# A nanobody against a Caulobacter monooxygenase

The target is an antibiotic biosynthesis monooxygenase from an unclassified Caulobacter.

Target sequence: METRVAIQAAFAPLPGQEAQVETVLRRMVGFTRAEPGCRRYDLFRTEAGFLLHEVYDDQAALEAHRAAGYFADYRRDIVPLLAWPITVTALAPLDAAAGNAAVDGVFGG

Starting nanobody, numbered sequentially along the chain: EVQLVESGGGLVQAGGSLRLSCVASGITVSTAALAWYRQPPGNERDWVATIWKDKTYYADSVKGRFTVSRDNAKNTLYLQMNSLEPEDTATYYCWDAWNEIWGQGTLVTVSS

This is the structural model for those sequences.
């Protein structure tokens, strides 16, 4: 059984570069959500800048995402706009609401 | 292989000046996005300054006192630090944003 891969990426823009960072991230949202192996790619504003919550079918799907030409373009475009390196955190779901729909559906809802 | 080597750290009196150097190999400083960070003793690493595409960016705590620049002929990044204060005491690191490579750091100690 394939285990889903979840990660979080956090972005801290340089002063005055917040809008350009958002522009680059929104372009990535468009490309990444079209990948057959991408299950979730949500963009949030945070106090420090922005955060992506990403879920892929498996490790191979994450690697395919990272191998895409637009991924290389995004890294080239975004990294110089940041005050801190992109912080990527692996996530192990303990309770993920979208993943529990089948259990809730058994008892109605 | 990308390498960044910082130098120029040392002991300096409050109010003094110091220039740090970061010599790069494996990249071209004129086209790279390069930054300085610092890590005060017992604290986390903090962003100091960035240079990219002839634009410079500074943390609020150093604006007006520090200047980032580069010398393309020497493939070197500089941090000119003026009006130094004891809270500027830290290990200073050079960082290449594109390749995500850190230098080994150079220690600056500002005595009161």
């Amino acid at each position: 059984m394939e285990t889903r891969v979840a990660i979080q990426a956090a972005f801290a823009p340089l002063p005055g570069q917040e809008a350009q960072v958002e522009t680059v991230l929104r372009r990535m949202v468009g490309f990444t959500r079209a990948e057959p192996g991408c299950r979730r790619y949500d963009l949030f504003r945070t106090e420090a800048g922005f955060l992506l919550h990403e879920v892929y079918d498996d490790q191979a799907a994450l690697e395919a995402h990272r191998a895409a030409g637009y991924f290389a373009d995004y890294r080239r475009d975004i990294v110089p706009l940041l005050a801190w390196p992109i912080t990527v955190t692996a996530l192990a779901p303990l309770d993920a609401a979208a993943g529990n729909a089948a259990v809730d559906g058994v008892f109605g809802g | 292989e990308v390498q960044l080597v910082e130098s120029g750290g040392g002991l300096v009196q409050a109010g003094g000046s110091l220039r740090l150097s970061c010599v790069a190999s494996g990249i071209t400083v004129s086209t790279a996005a390069l930054a300085w960070y610092r890590q005060p003793p017992g604290n986390e690493r903090d962003w100091v300054a960035t240079i990219w595409k002839d634009k410079t960016y500074y943390a609020d705590s150093v604006k007006g006192r520090f200047t980032v620049s580069r010398d393309n002929a020497k493939n070197t990044l500089y941090l000119q630090m003026n009006s130094l204060e004891p809270e500027d005491t830290a290990t200073y690191y050079c960082w290449d944003a594109w390749n995500e490579i850190w230098g080994q750091g150079t220690l600056v100690t500002v005595s009161s």

All structures and binding changes here are computed predictions, not observations.

## Tyrosine 57 to histidine, tyrosine 58 to histidine

Problem: The binder's Tyr57 rests on target Leu14 and Gln17, hydrogen-bonding to the latter, while Tyr58 grazes target Pro15. True or false: making both histidine changes predicted binding very little.

Solution: False; it deteriorates sharply, and no reliable complex emerges. Histidine's smaller, more polar ring may cover this target loop poorly, though either swap could be responsible.

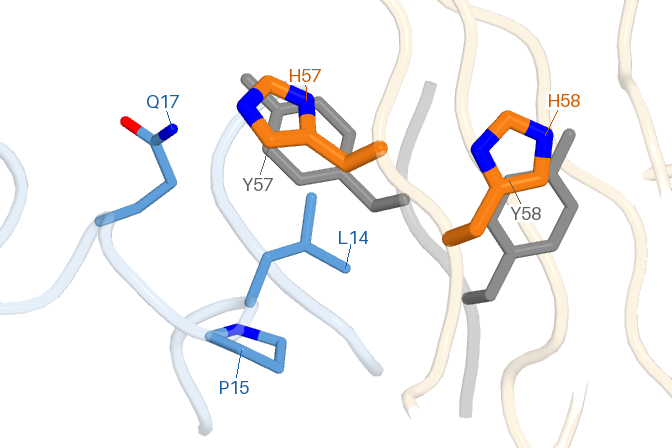
Tyrosines 57 and 58 to histidine near target Leu14, Pro15 and Gln17, with old side chains gray, new ones orange and target residues blue. Only one of the repeated predictions is pictured each time, with dashes for its possible hydrogen bonds; the text counts only contacts that most of the models share.

## Tyrosine 58 to valine, tryptophan 95 to alanine

Problem: Binder Tyr58 brushes target Pro15, and Trp95, in the CDR3 loop, lies against target Pro85. Are valine and alanine in their places predicted to strengthen or weaken binding?

Solution: To weaken it greatly, leaving the binder's placement uncertain. Alanine is probably too short to cover the proline, although the valine may also contribute.

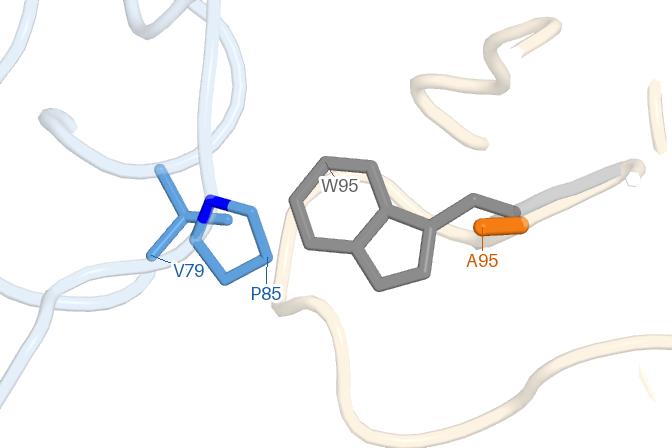
Tryptophan 95 to alanine, overlaid on the earlier pose, with target Val79 and Pro85.

## Alanine 97 to asparagine, tryptophan 98 to threonine

Problem: Binder Ala97 and Trp98 meet the target's helical Val79 and Arg76, respectively. Does a candidate with asparagine and threonine there outperform the starting design?

Solution: No; it is predicted to underperform badly, with no dependable docking. Two small polar groups plausibly make a poor substitute for a methyl group and a broad ring.

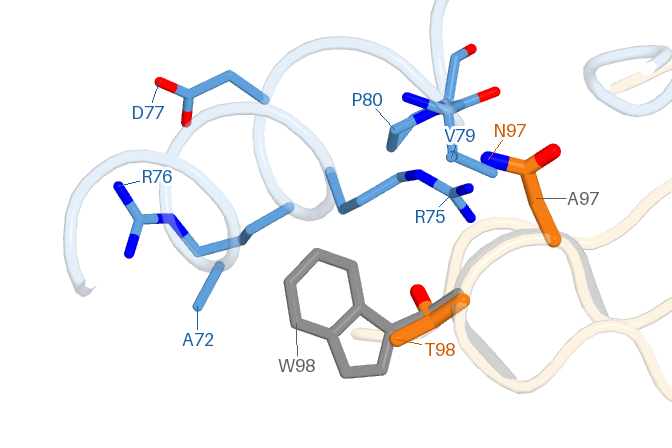
Alanine 97 to asparagine and tryptophan 98 to threonine, overlaid on the earlier pose, near target Arg76 and Val79.

## Threonine 50 to histidine

Problem: Thr50, in the binder's CDR2, sits against target Leu14. Is histidine here harmful or helpful to the complex?

Solution: Harmful in the prediction, though less so than the earlier swaps. The new contacts are uncertain, but a ring may crowd a spot that suits compact threonine.

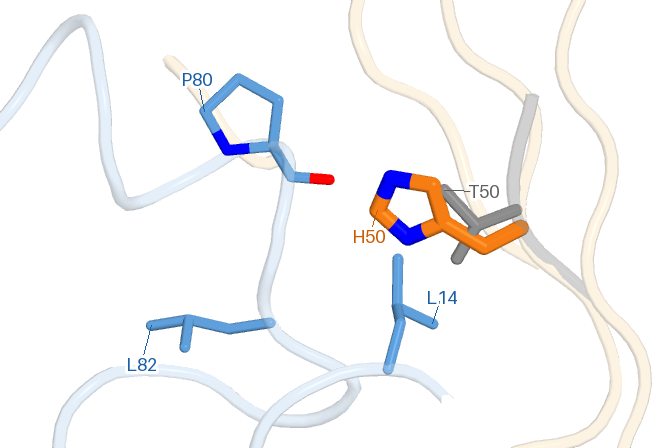
Threonine 50 to histidine, with target Leu14, Pro80 and Leu82.

## Tryptophan 95 to leucine, tryptophan 98 to phenylalanine

Problem: Binder Trp95 covers target Pro85, and Trp98 leans on target Arg76. Could leucine at 95 and phenylalanine at 98 boost affinity?

Solution: Yes, predicted binding improves, and this candidate becomes the best design so far. Leu95 keeps target Pro85, while Phe98 spans target Arg76, Val79 and Pro80. Binder Glu100 and Trp102 gain contact with target Pro85 and Trp84, respectively.

Two polar links disappear: Tyr57's hydrogen bond to target Gln17 and Glu100's salt bridge to target Arg75. Smaller hydrophobic side chains may let CDR3 settle well enough to outweigh those losses, but neither swap can take sole credit.

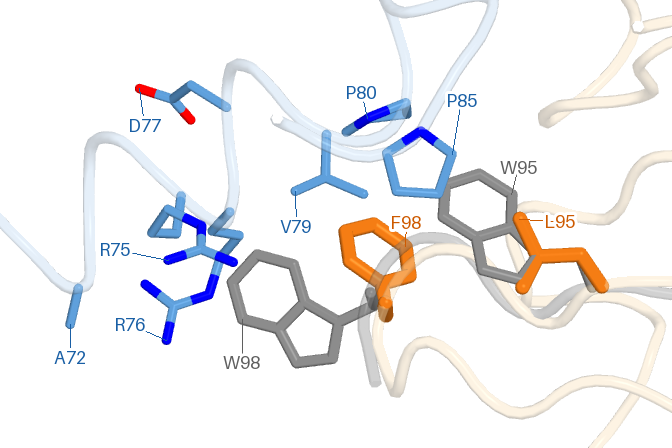
Tryptophan 95 to leucine and tryptophan 98 to phenylalanine, near target Arg76, Val79, Pro80 and Pro85.

## Alanine 97 to valine

Problem: Binder Ala97 now only skims target Val79. Would you expect valine to hold the target more firmly?

Solution: No, far less firmly in the model, with no convincing bound arrangement. Valine offers more hydrophobic surface, but there may be no room for its branches.

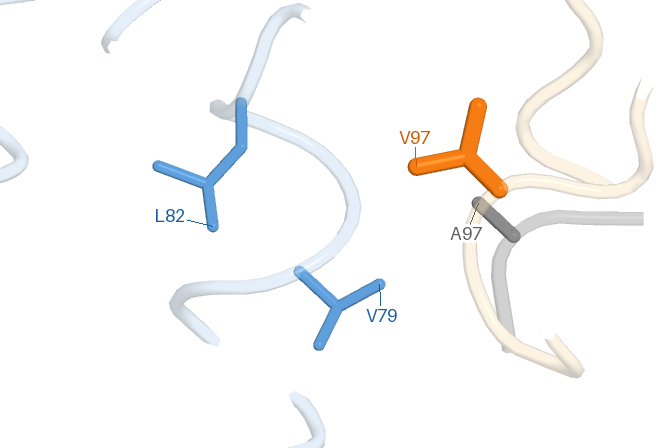
Alanine 97 to valine, with target Val79 and Leu82.

## Leucine 95 to serine

Problem: Binder Leu95 presses on target Pro85. True or false: serine here makes little difference.

Solution: False; predicted binding falls steeply, and the docking becomes unreliable. Short, polar serine presumably cannot replace leucine's hydrophobic contact with the proline ring.

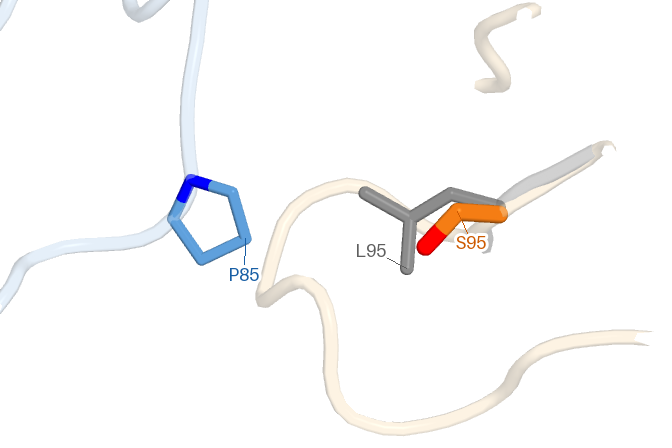
Leucine 95 to serine, overlaid on the earlier pose, with target Pro85.

## Alanine 97 to isoleucine, phenylalanine 98 to tryptophan

Problem: Binder Ala97 grazes target Val79, and Phe98 covers target Arg76, Val79 and Pro80. Do isoleucine at 97 and tryptophan at 98 strengthen or weaken predicted binding?

Solution: They weaken it greatly, and no clear pose emerges. Both add bulk, so crowding is plausible, as with valine at 97.

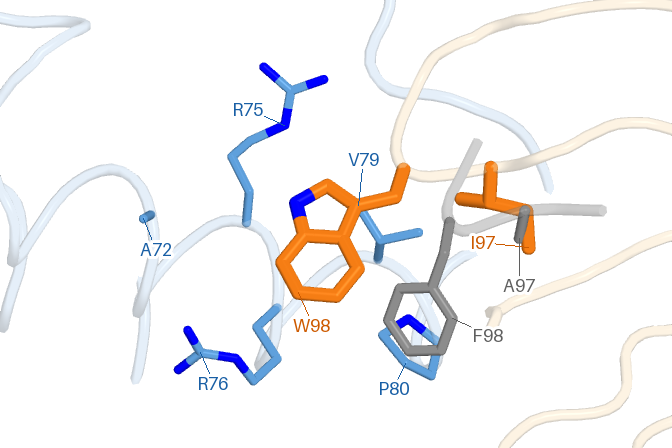
Alanine 97 to isoleucine and phenylalanine 98 to tryptophan, near target Arg76, Val79 and Pro80.

## Alanine 33 to phenylalanine, leucine 95 to proline

Problem: Ala33, in the binder's CDR1, touches target Pro80, and Leu95 touches target Pro85. Is it fair to say that phenylalanine and proline there beat the best design so far?

Solution: No; computed binding is far poorer, and the binder cannot be placed reliably. Phenylalanine may overfill a small space, proline may distort the backbone, or both.

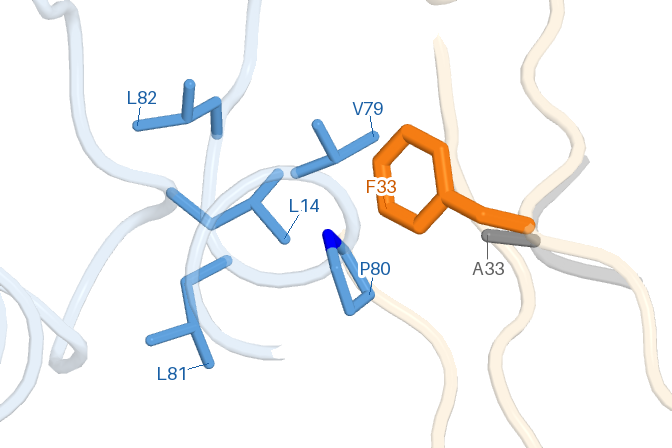
Alanine 33 to phenylalanine, overlaid on the earlier pose, with target Leu14 and Val79 through Leu82.

## Tryptophan 52 to threonine, tyrosine 58 to leucine

Problem: Binder Trp52 lies on target Pro80, while Tyr58 brushes target Pro15. Is swapping them for threonine and leucine harmful or helpful?

Solution: Very harmful, the model predicts, with no trustworthy contacts to inspect. Aromatic rings pair well with proline, so losing Trp52 is a reasonable suspect, though its effect is not isolated.

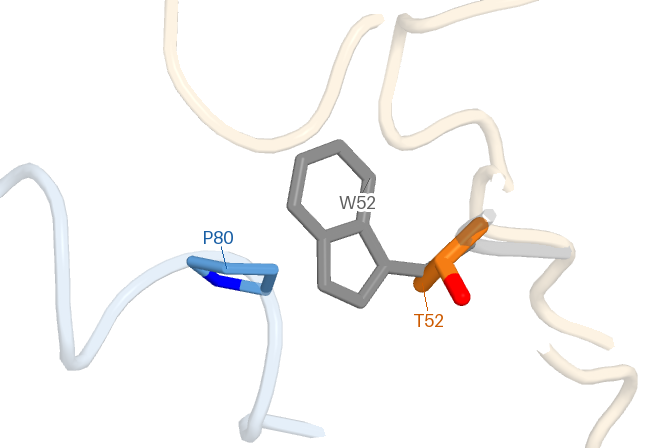
Tryptophan 52 to threonine, overlaid on the earlier pose, with target Pro80.

## Alanine 32 to serine, tyrosine 57 to tryptophan

Problem: Binder Ala32 has no consistent target contact, and Tyr57 rests on target Leu14 and Gln17. Could serine at 32 and tryptophan at 57 raise affinity?

Solution: Yes, predicted binding improves, and both swaps carry forward. Ser32 still lacks a steady partner, and Trp57 meets the same two target residues. Its larger ring may cover them more fully, but an indirect contribution from serine remains possible.

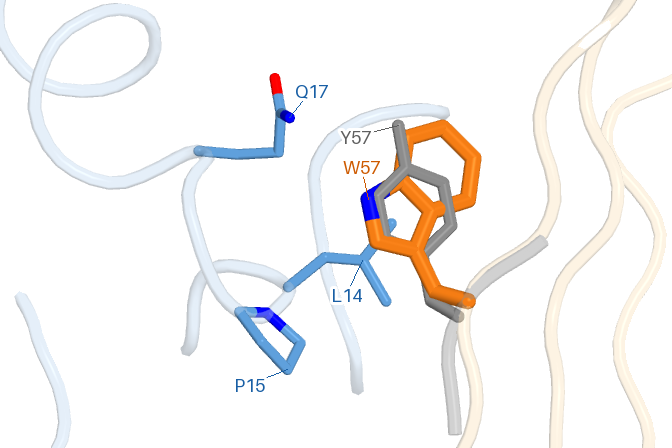
Tyrosine 57 to tryptophan, with target Leu14, Pro15 and Gln17.

## Alanine 97 to lysine, glutamate 100 to tryptophan

Problem: Binder Ala97 skims target Val79, and Glu100 lies against target Pro85. Do you think lysine and tryptophan there leave the target more firmly bound?

Solution: No, much less firmly by prediction, and the geometry is unresolved. Lysine fits the suspicion that position 97 lacks room, though tryptophan could also interfere.

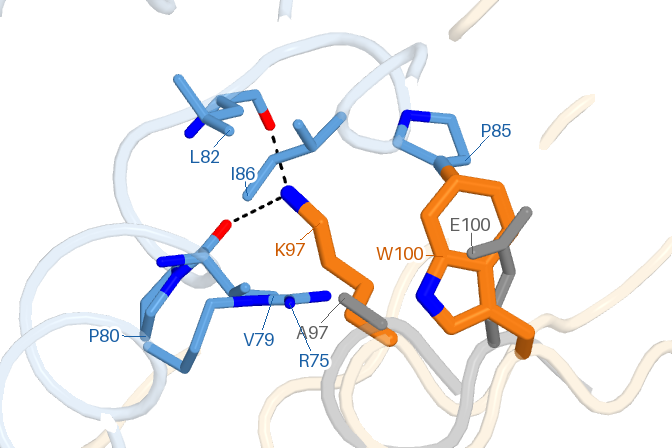
Alanine 97 to lysine and glutamate 100 to tryptophan, near target Arg75, Val79 and Pro85.

## Tryptophan 57 to tyrosine, leucine 95 to tryptophan

Problem: Binder Trp57 covers target Leu14 and Gln17, and Leu95 meets target Pro85. True or false: restoring the original tyrosine and tryptophan changes little.

Solution: False; modelled binding deteriorates greatly. Both positions keep their partners, and Tyr57 regains its hydrogen bond to target Gln17. However, binder Glu100 and Trp102, both on target Pro85 in the best design so far, lose that contact. Packing around this proline may matter more than the hydrogen bond.

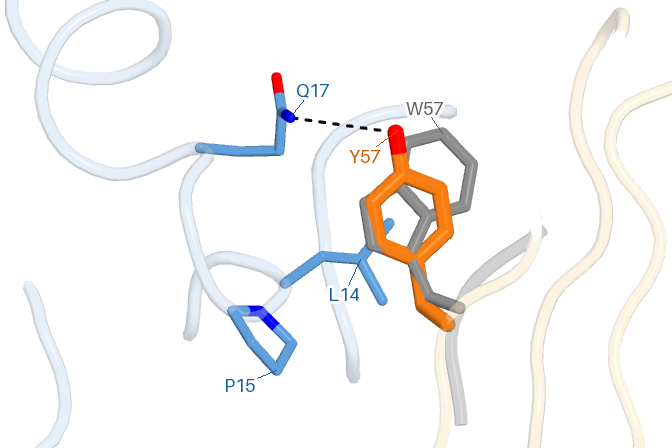
Tryptophan 57 to tyrosine, with target Leu14, Pro15 and Gln17.

## Phenylalanine 98 to leucine

Problem: Binder Phe98 spans target Arg76, Val79 and Pro80. Is leucine predicted to strengthen or weaken binding?

Solution: To weaken it substantially. Leu98 keeps the valine and proline but misses the arginine. A flat ring probably lies along arginine's side chain in a way leucine cannot, and the original tryptophan reaches that residue too.

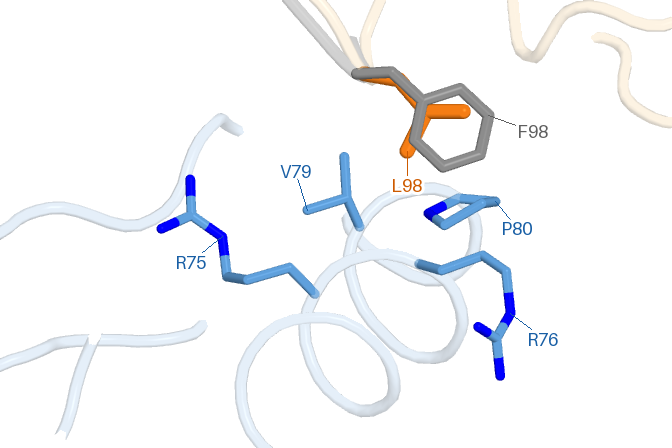
Phenylalanine 98 to leucine, with target Arg75, Arg76, Val79 and Pro80.

## Tryptophan 57 to threonine, leucine 95 to isoleucine

Problem: Binder Trp57 contacts target Leu14 and Gln17, and Leu95 contacts target Pro85. Does a candidate with threonine and isoleucine there outperform the best design so far?

Solution: No; it falls far behind in predicted binding and has no settled placement. Threonine gives up a broad surface and isoleucine branches nearer the backbone, so either might spoil the fit.

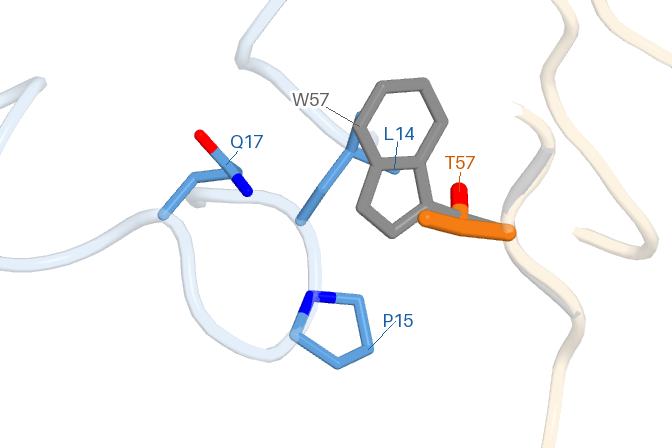
Tryptophan 57 to threonine, overlaid on the earlier pose, with target Leu14, Pro15 and Gln17.

## Tryptophan 57 to aspartate

Problem: Binder Trp57 lies across target Leu14 and Gln17. Is aspartate here harmful or helpful?

Solution: Severely harmful in the prediction. The binder docks differently, with Asp57 against target Trp84. A small charged group is likely a poor partner for the target's nonpolar Leu14.

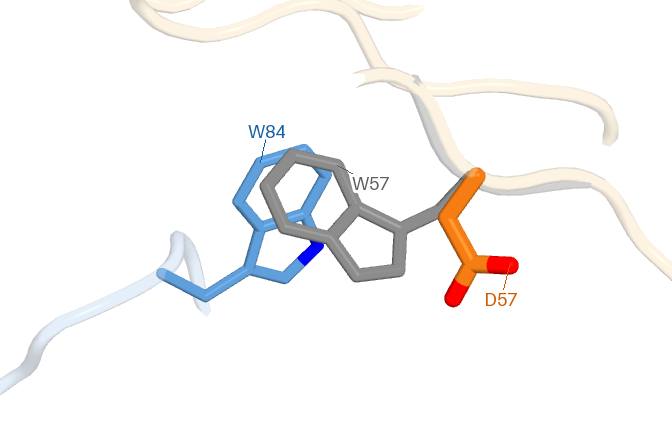
Tryptophan 57 to aspartate, with the earlier binder overlaid on the new pose, near target Trp84.

## Glutamate 100 to leucine

Problem: Binder Glu100 rests against target Pro85. Could leucine boost affinity?

Solution: No, it is expected to reduce binding sharply, and no reliable complex appears. The contacts do not explain this, since leucine should suit proline and the earlier salt bridge is already gone.

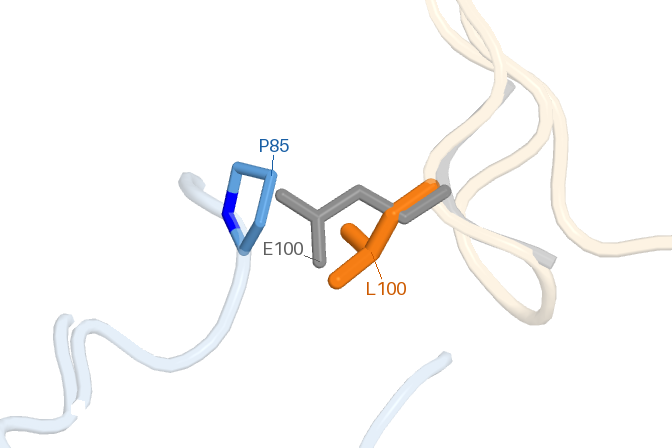
Glutamate 100 to leucine, overlaid on the earlier pose, with target Pro85.

## Alanine 33 to serine

Problem: Binder Ala33 sits against target Pro80. What is your guess: does serine hold the target more firmly?

Solution: Yes, more firmly in the model, and the swap is kept. Ser33 stays on target Pro80, while binder Trp57 gains contact with target Pro15. The added hydroxyl may subtly shift how the binder sits.

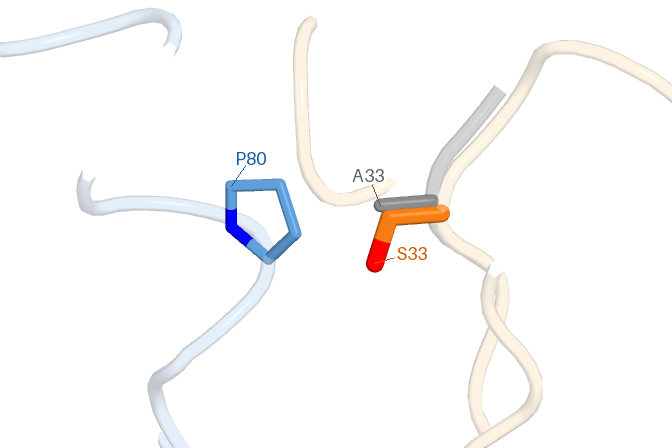
Alanine 33 to serine, with target Pro80.

## Phenylalanine 98 to isoleucine

Problem: Binder Phe98 touches target Arg76, Val79 and Pro80. True or false: isoleucine leaves binding nearly unchanged.

Solution: False; predicted binding drops steeply. Ile98 retains only target Val79, and binder Trp102 loses target Pro85. As with leucine, hydrophobicity apparently cannot replace the ring's shape and reach.

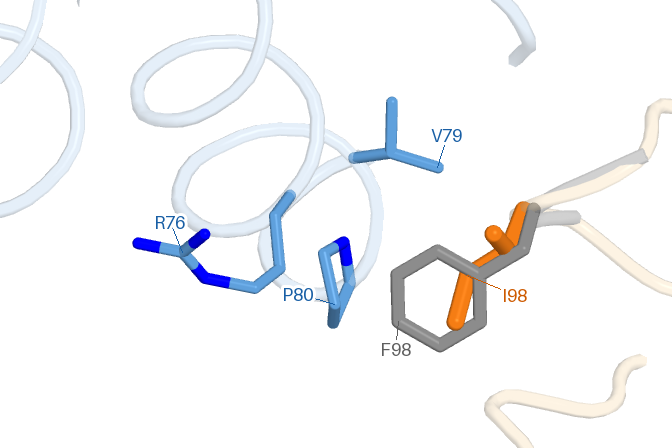
Phenylalanine 98 to isoleucine, with target Arg76, Val79 and Pro80.

## The resulting design and what the target wants

The best design overall carries alanine 32 to serine, alanine 33 to serine, tyrosine 57 to tryptophan, tryptophan 95 to leucine and tryptophan 98 to phenylalanine. It is predicted to bind far better than the start, with a confidently modelled interface.

Final sequence: EVQLVESGGGLVQAGGSLRLSCVASGITVSTSSLAWYRQPPGNERDWVATIWKDKTWYADSVKGRFTVSRDNAKNTLYLQMNSLEPEDTATYYCLDAFNEIWGQGTLVTVSS

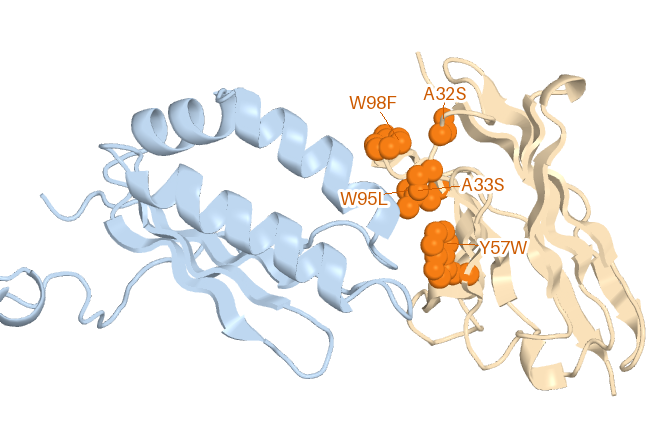
The whole final complex, with the target pale blue, the binder pale orange and side chains that differ from the start as orange spheres.

The predictions favor closely fitted packing around the target's prolines. On the helical patch, they favor phenylalanine at binder position 98, spanning target Arg76, Val79 and Pro80, with the binder's small Ser33 and aromatic Trp52 also on Pro80. On the target loop bearing Leu14, Pro15 and Gln17, they favor compact threonine at binder position 50 and a large aromatic at 57, where tryptophan also hydrogen-bonds to the backbone of Pro15.

Around target Pro85, the favored arrangement is hydrophobic leucine at binder position 95, joined by Glu100 and Trp102. The binder's framework residues Tyr37, Arg45 and Trp47, never varied here, complete the interface at target Leu14, Pro15, Ala83 and Trp84.

The predictions argue against enlarging binder Ala97, putting small polar residues at 57 or 95, trading the ring at 98 for an aliphatic chain, or making Glu100 hydrophobic. Overall, they favor side chains whose shape fits over simply adding bulk or hydrophobicity.